Designing a minibinder against a bacterial polymerase nucleotidyl transferase domain-containing protein

Target sequence: MDSRADIIEQLKIFRKNLEKRIHVDRVIFFGSRVSGGPGGDSDIDLIVVSEDFAGKRFRHRPLGFYDYWTLEYPVDFLCYTTEEFDKLKDQVTIVRNAVDTGVEIS

Starting binder: QFLLRLRKFLQEKLKNENPEDVKEFLKYIKSMLKNFQRSRRRIERRAAASGGGGSEEKTRRALRRLERLYMRQVKKQYKRFFNEKDDDDLLELQ

Backbone model:
Amino acid sequence: MDSRADIIEQLKIFRKNLEKRIHVDRVIFFGSRVSGGPGGDSDIDLIVVSEDFAGKRFRHRPLGFYDYWTLEYPVDFLCYTTEEFDKLKDQVTIVRNAVDTGVEIS
Amino acid sequence: QFLLRLRKFLQEKLKNENPEDVKEFLKYIKSMLKNFQRSRRRIERRAAASGGGGSEEKTRRALRRLERLYMRQVKKQYKRFFNEKDDDDLLELQ
């Protein structure tokens, strides 16, 4: 079982490789694996912010990202444009919760 | 097992959906399945390297947990592809 620090290091590699294809503004690791509470919920929750998602339907934005995914966990990619992210972080949303409690992957 | 359950789920849920949306969804699921198989193989290799009896039960539990997590993710993505309205889903993900 990987430690939280090990997961963060692997996510930095993911971001670095993703940056080869798109401009990446923010990557935020959040959810149960960050806040503790290992229970049965061990998916990785990841917010990706990029202007390059503009014009794409939300559900289509993470297509191709698994090419860079080497972690041995399922992942849920929540992909927002910068404008969407800025709007949602100021409202009572999952984005605001992720900003408040998550880990920035740089 | 997992692949059979996944096939059954997909056959039931996708039979009446728009073919273009089905095509895009299956592309995403196929990529996810590559990850599942990689993770499964790594668990199995660790068990083989460790050897011996008790580790077989631990391995079975780990594989069942992995299967549950991936099936849950498939169901989540199904809802996102076919039940979501983009703006409403963005606002309701809290």
């Amino acid at each position: 079982m990987d430690s939280r620090a090990d997961i963060i290091e692997q996510l930095k590699i993911f971001r670095k490789n993703l940056e080869k294809r798109i401009h990446v503004d923010r990557v935020i690791f959040f959810g149960s694996r960050v806040s503790g509470g290992p229970g049965g919920d061990s998916d990785i929750d990841l917010i990706v912010v990029s202007e390059d998602f503009a014009g794409k339907r939300f559900r289509h934005r993470p297509l191709g990202f698994y090419d860079y995914w080497t972690l041995e966990y399922p992942v849920d990619f929540l992909c927002y444009t910068t404008e969407e992210f800025d709007k949602l972080k100021d409202q009572v949303t999952i984005v605001r919760n992720a900003v408040d409690t998550g880990v920035e992957i740089s | 097992q997992f692949l059979l359950r996944l096939r059954k789920f997909l056959q039931e849920k996708l039979k009446n959906e728009n073919p273009e949306d089905v095509k895009e969804f299956l592309k995403y699921i196929k990529s996810m399945l590559k990850n599942f198989q990689r993770s499964r193989r790594r668990i199995e290799r660790r068990a083989a390297a460790s050897g011996g009896g008790g580790s077989e039960e631990k391995t079975r539990r780990a594989l069942r947990r992995l299967e549950r997590l991936y099936m849950r993710q498939v169901k989540k993505q199904y809802k996102r592809f076919f039940n979501e309205k983009d703006d409403d889903d963005l606002l309701e993900l809290q």

All structures and changes in binding described here come from computation, not from measurement.

Trial 1. What do E84K and Q94D do to the starting binder, our current lead?

Prediction: The pair is expected to hurt. Binder Glu84 only grazes target Arg59, and lysine makes no lasting contact. Position 94 has no steady partner before or after. Both sit in loops, and their contacts do not explain the loss.

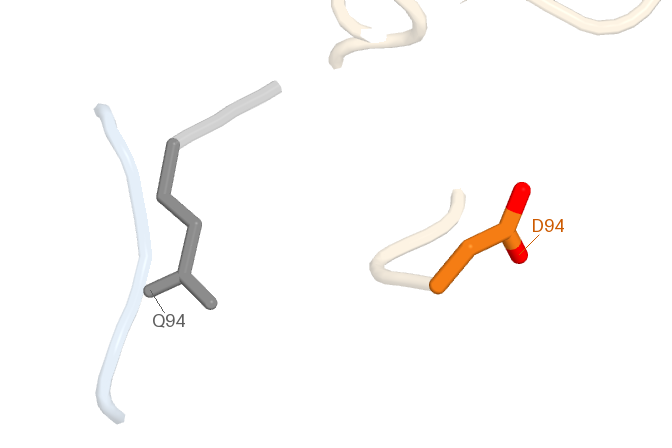
Q94D, with no target residue near enough to draw; close-ups show old side chains in gray, new ones in orange and target residues in blue. The close-ups each come from a single predicted structure, whose polar contacts are dashed; the description keeps to bonds found in a majority of the models.

Trial 2. How do R38Y and S39Y, in the binder's second helix, fare?

Prediction: A large loss is predicted. Binder Arg38 gives up its hydrogen bond to the backbone of target Trp69. Both tyrosines rest against target Glu72, as Ser39 did, but Glu72 loses its salt bridge with binder Arg46. Aromatic bulk may be a poor substitute for these polar links.

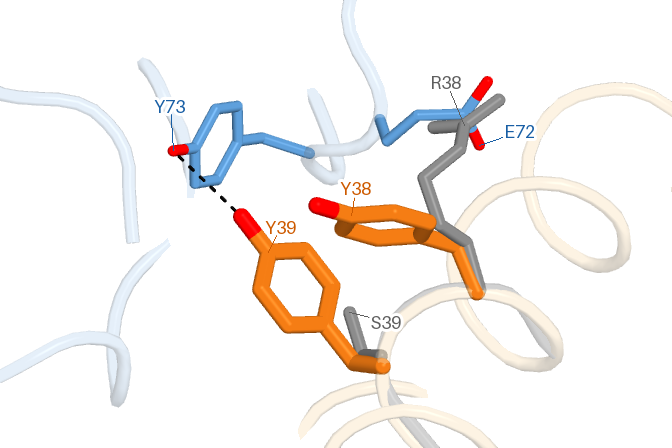
R38Y and S39Y beside target Glu72 and Tyr73, with the old binder overlaid on the new pose.

Trial 3. What follows from S31R and R42Y in the same helix?

Prediction: Together they are predicted to be very damaging. Binder Arg31 lies against target Tyr66, as the serine did. Binder Tyr42 still touches target Glu72 but cannot form the arginine's salt bridge, a plausible source of the loss.

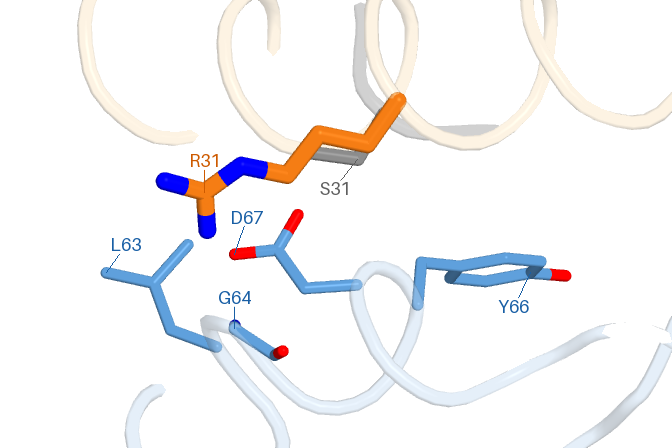
S31R with target Leu63, Gly64, Tyr66 and Asp67.

Trial 4. Suppose S39R is combined with L69I, in the third helix?

Prediction: This is expected to destabilize the complex. Binder Arg39 gains a salt bridge with target Glu72 and a hydrogen bond to the target's Thr70 backbone, but binder Arg46 loses Glu72, so the arginines may be competing. Binder Ile69 keeps the leucine's contact with target Pro74 while losing target Ser42.

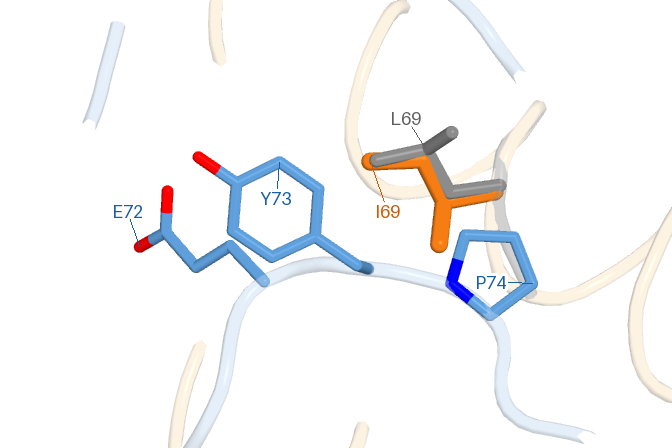
L69I near target Glu72, Tyr73 and Pro74, with the old binder overlaid on the new pose.

Trial 5. What is the effect of R38K with F81L?

Prediction: The predicted loss is large, and the binder shifts on the target. Binder Lys38 keeps the arginine's charge but not its hydrogen bond to target Trp69. In the third helix, binder Leu81 retains a backbone hydrogen bond to target Arg59, yet packs against target Leu63 instead of Arg59. Similar chemistry does not guarantee the same contacts.

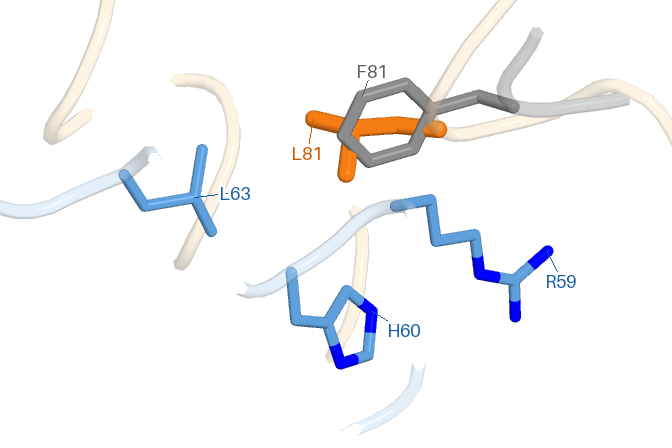
F81L with target Arg59, His60 and Leu63.

Trial 6. How does the third helix take L66N and Q73H?

Prediction: They are predicted to be tolerated, with little change, and the current lead stays. Binder position 66 loses only a glancing contact with target Glu72. Binder Gln73 touched target Pro74 and Asp76 and hydrogen-bonded to the Val75 backbone. Histidine instead hydrogen-bonds to target Asp43 and lies against Pro74 and Val75, perhaps an even exchange.

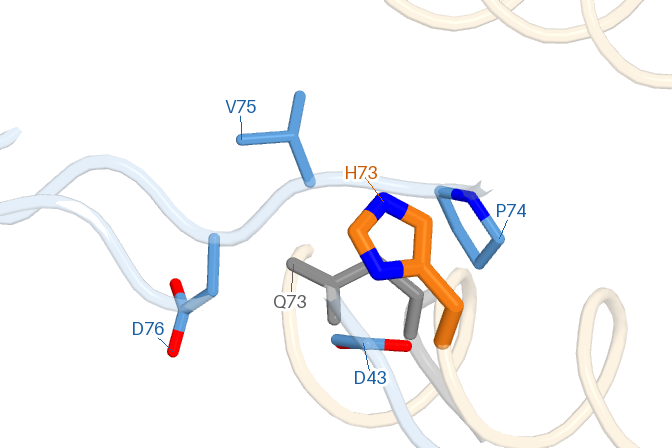
Q73H among target Asp43, Pro74, Val75 and Asp76.

Trial 7. What happens with L69D and R80D?

Prediction: They are expected to hurt badly, and no reliable pose emerges, so the new contacts are unknown. In the current lead, binder Leu69 touches target Ser42 and Pro74, while binder Arg80 lies against target Phe58 and forms a salt bridge with target Asp76. Reversing that charge could turn attraction into repulsion.

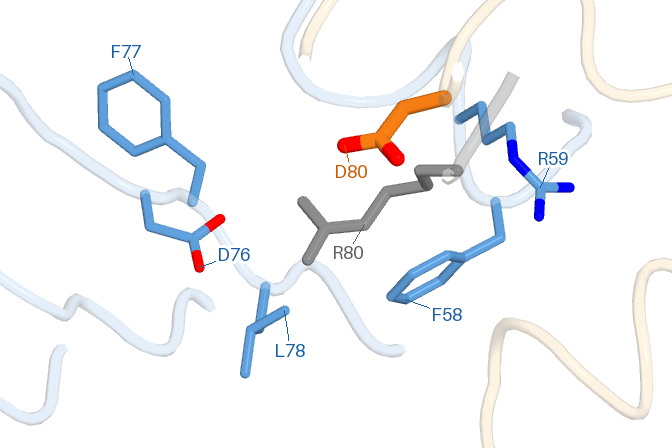
R80D with target Phe58, Arg59, Asp76, Phe77 and Leu78.

Trial 8. Where do M32L and R38G take the design?

Prediction: The result is a predicted loss. Binder Leu32 no longer reaches target Tyr66 as methionine did, and binder Asn35 loses that ring too. Binder Gly38 has no side chain to bond with the backbone of target Trp69, and glycine tends to loosen helices. Either swap could be responsible.

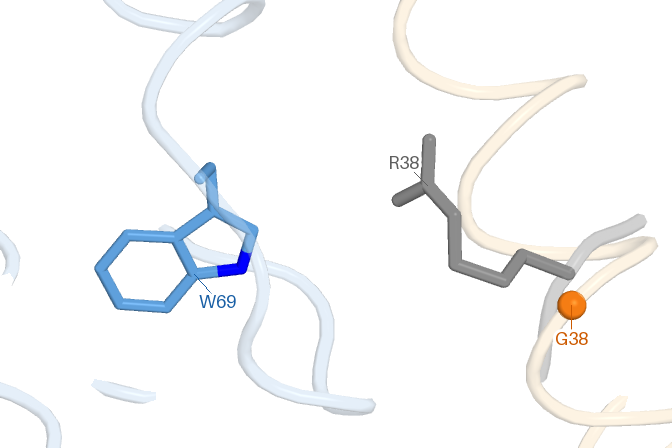
R38G beside target Trp69.

Trial 9. What about two valines, Q73V and Q94V?

Prediction: These are predicted to be damaging. Binder Val73 touches target Asp43 and Pro74 but loses the glutamine's contacts with Val75 and Asp76, perhaps because it is too short. At the binder's tail, Val94 only brushes target Val92 and Thr93.

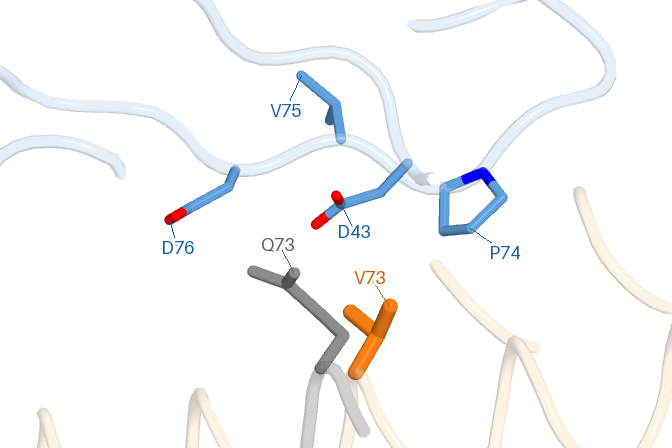
Q73V among target Asp43, Pro74, Val75 and Asp76.

Trial 10. How does L69D fare alongside L90V, in the fourth helix?

Prediction: Binding is expected to stay about the same, so neither swap is kept. Binder Asp69 still touches target Pro74 and now hydrogen-bonds to Ser42, which may offset sitting near the like charge of target Asp43. Binder Val90 keeps target Phe58 but loses Tyr80. This points to R80D as the likelier cause of the loss in trial 7.

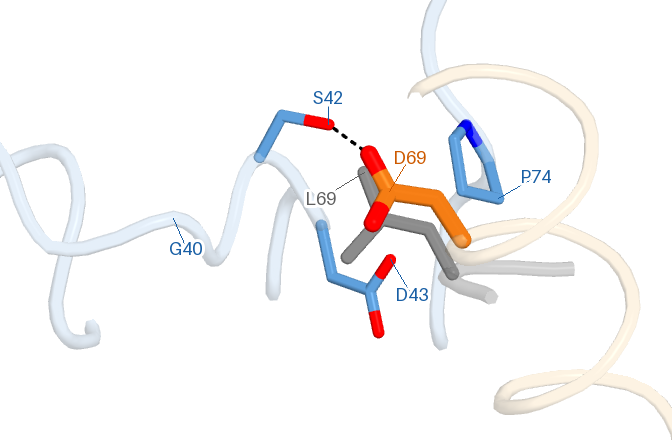
L69D with target Gly40, Ser42, Asp43 and Pro74.

Trial 11. What comes of L69V and Q94R?

Prediction: The pair is predicted to destabilize the complex. Binder Val69 holds target Pro74 but trades Ser42 for Asp41, and binder Arg94 merely skims target Thr93 and Ile94. Like isoleucine, valine branches close to the backbone, which may suit this helical position poorly.

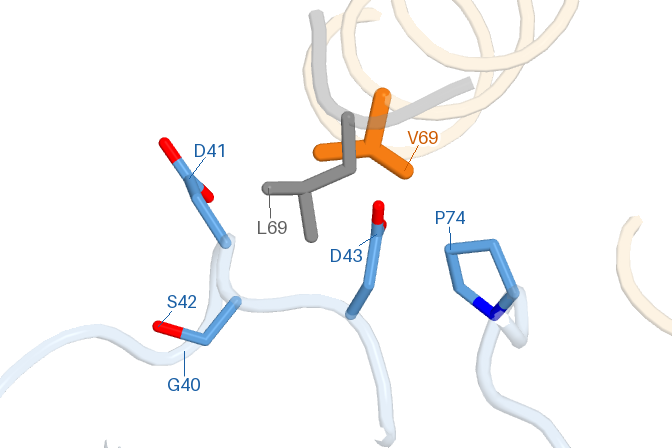
L69V with target Gly40, Asp41, Ser42, Asp43 and Pro74.

Trial 12. What if Y70K and F81K replace two aromatic rings in the third helix?

Prediction: A large predicted loss follows, with a shifted pose. Binder Tyr70 rested on target Tyr73 and Pro74, and lysine loses both. Binder Lys81 leaves target Arg59 for a backbone hydrogen bond to His60 and contact with Leu63. Flexible, charged chains probably cannot replace the rings' broad surfaces.

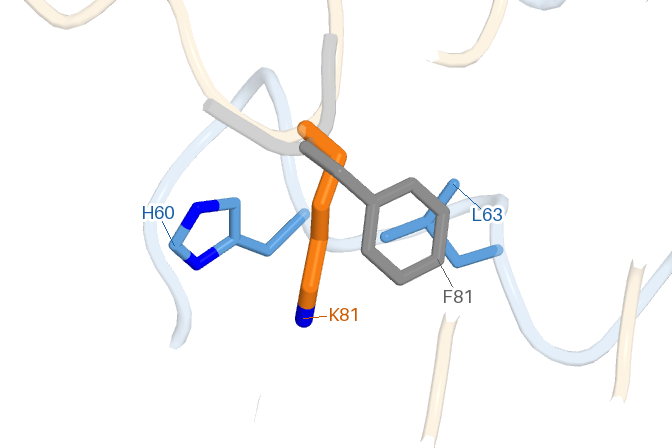
F81K near target His60 and Leu63, with the old binder overlaid on the new pose.

Trial 13. How do Q73M and F81W compare with the current lead?

Prediction: They are predicted to be advantageous, and both carry forward into a new current lead. Binder Met73 gives up the glutamine's hydrogen bond but spans target Asp43, Pro74, Val75 and Asp76. Binder Trp81 keeps the phenylalanine's contacts with target Arg59 and extends to His60 and Leu63, although binder Glu24 loses His60. Broader packing likely explains the gain, but the swaps' shares cannot be separated.

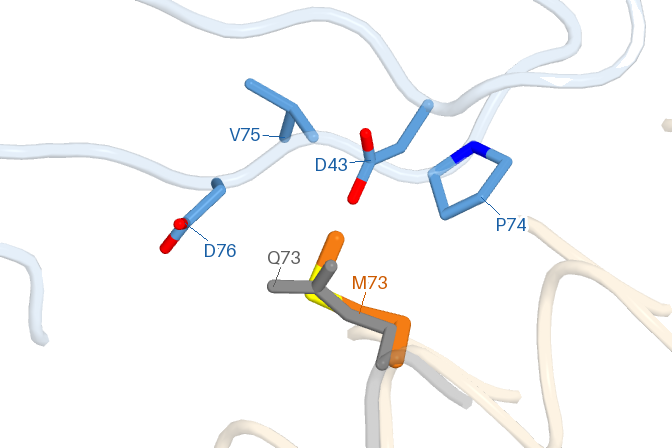
Q73M among target Asp43, Pro74, Val75 and Asp76.

Trial 14. What do R42V and L69I do on this background?

Prediction: They are expected to hurt. Binder Val42 touches target Glu72 without the arginine's salt bridge. Binder Ile69 keeps target Asp41 and Pro74 but again loses Ser42. Both changes echo earlier predicted losses.

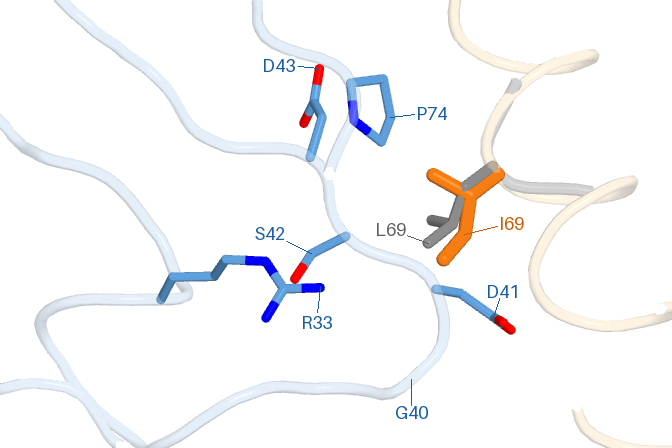
L69I with target Arg33, Gly40, Asp41, Ser42, Asp43 and Pro74.

Trial 15. What is the effect of D21E, in the second helix, with D88P, in the fourth?

Prediction: This is a predicted gain, and both swaps join the current lead. Binder Asp21 had by now lost its original salt bridge with target Arg59. The longer glutamate restores it and hydrogen-bonds to target His60. Binder position 88 has no steady contact either way, but neighboring Asp87 now meets target Phe58 and Tyr80, and binder Asp89 meets target Thr93. Proline may help by shaping the start of its helix, though neither swap is tested alone.

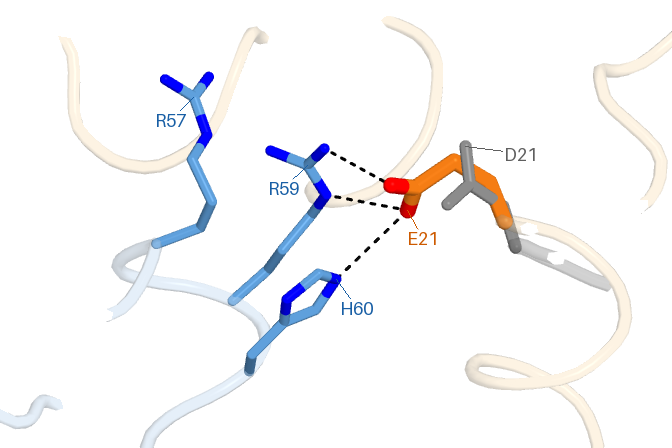
D21E with target Arg57, Arg59 and His60.

Trial 16. What follows from W81Y and D86E?

Prediction: The pair is predicted to destabilize the complex greatly. Binder Tyr81 keeps target His60 and makes a backbone hydrogen bond to Arg59, but loses the tryptophan's packing against that arginine. In the adjoining loop, binder Asp86 formed salt bridges with target Arg57 and Arg59, bonded to the Arg59 backbone and touched Phe58. Glutamate only grazes Arg57 and Phe58, suggesting that length matters here as well as charge.

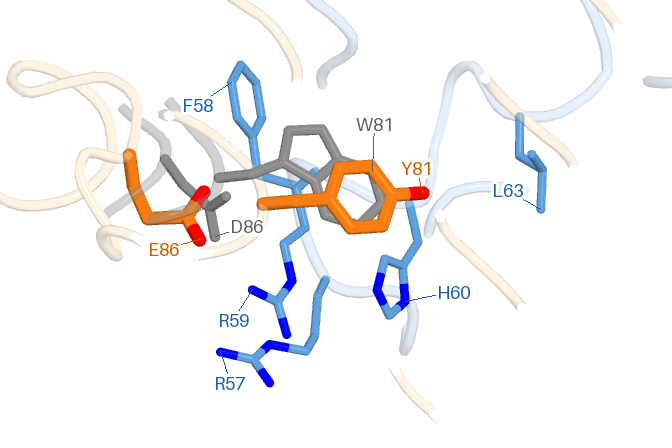
W81Y and D86E with target Arg57, Phe58, Arg59, His60 and Leu63.

Trial 17. What does E24L do by itself in the second helix?

Prediction: It is expected to help, and it is kept in the current lead. Binder Glu24 had only a faint contact with target Leu63, whereas leucine settles against target His60. A nonpolar side chain probably covers that ring at less cost than a charged one, which must shed water.

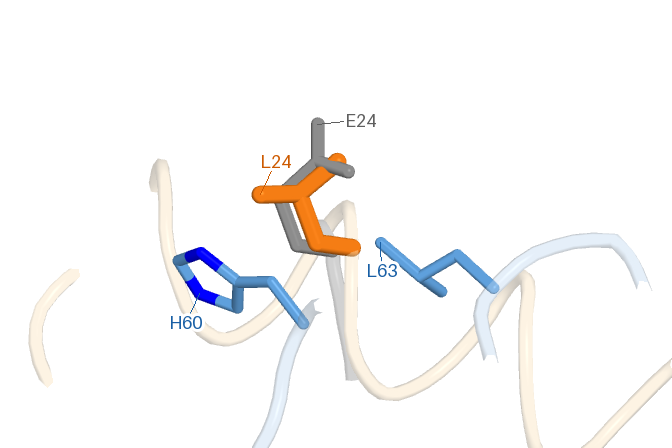
E24L with target His60 and Leu63.

Trial 18. And R80M by itself?

Prediction: The swap is predicted to be damaging. Binder Met80 preserves packing on target Phe58 and adds Arg59, but the salt bridge to target Asp76 is gone. Together with trial 7, this suggests that the arginine's positive charge matters.

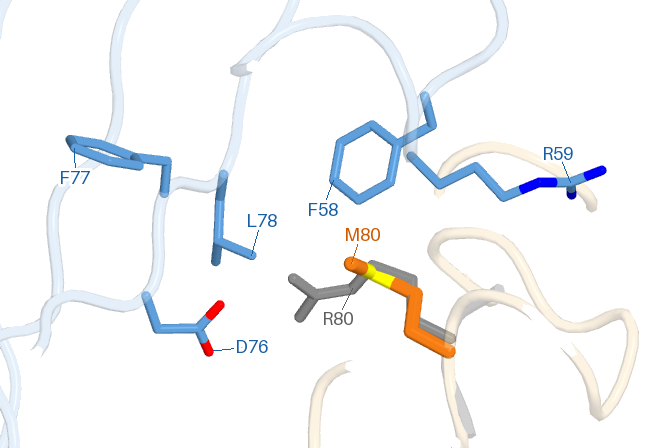
R80M with target Phe58, Arg59, Asp76, Phe77 and Leu78.

Trial 19. How does N35H fare with L69D?

Prediction: They are predicted to be tolerated without a clear gain, and neither is kept. Binder His35 stays against target Tyr66, adds Trp69, and hydrogen-bonds to their backbones in place of the asparagine's bond to target Leu71. Binder Asp69 again bonds to target Ser42 and touches Pro74, but target Asp41 loses its contacts with binder positions 65, 68 and 69. Gains and losses may cancel.

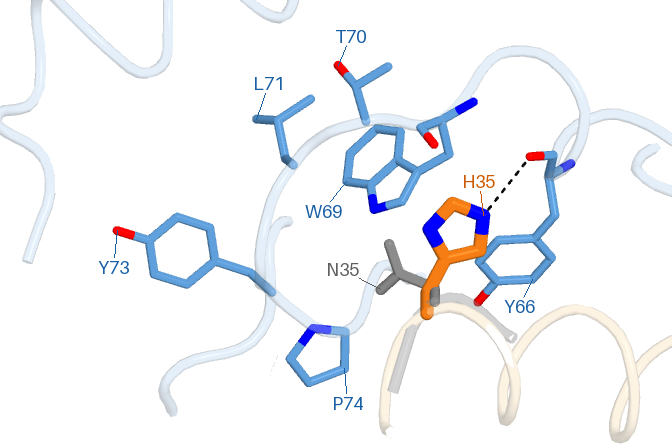
N35H with target Tyr66, Trp69, Thr70, Leu71, Tyr73 and Pro74.

The best design is the one from trial 17, carrying D21E, E24L, Q73M, F81W and D88P. It has a confidently modelled interface and a large predicted gain over the start.

Final binder: QFLLRLRKFLQEKLKNENPEEVKLFLKYIKSMLKNFQRSRRRIERRAAASGGGGSEEKTRRALRRLERLYMRMVKKQYKRWFNEKDDPDLLELQ

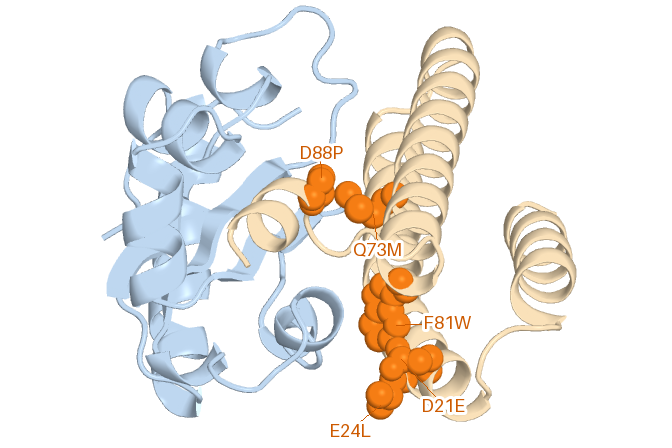
The final complex, with the target in pale blue, the binder in pale orange and the changed side chains as orange spheres.

What does this target want? Around its Arg59, His60 and Leu63, the predictions favor a large aromatic at binder position 81, leucine at 24, a long acid at 21 and a short one at 86. Along target Pro74 to Asp76, they favor a long, flexible methionine at binder 73, with Tyr70 beside it and Arg80 pairing with target Asp76. Binder Tyr28 and Met32 cover target Tyr66, binder Arg38 bonds to the target's Trp69 backbone, and binder Arg42 and Arg46 pair with target Glu72. Binder position 69 accepts leucine or aspartate, both of which reach target Ser42, and proline at 88 may support the contacts around it.

The predictions argue against replacing binder Arg38, Arg42 or Arg80, putting leucine, lysine or tyrosine at 81, lengthening Asp86, or placing valine at 69 or 73 or isoleucine at 69. Most of this evidence comes from paired swaps, and only the preferences for binder Leu24 and Arg80 rest on single changes.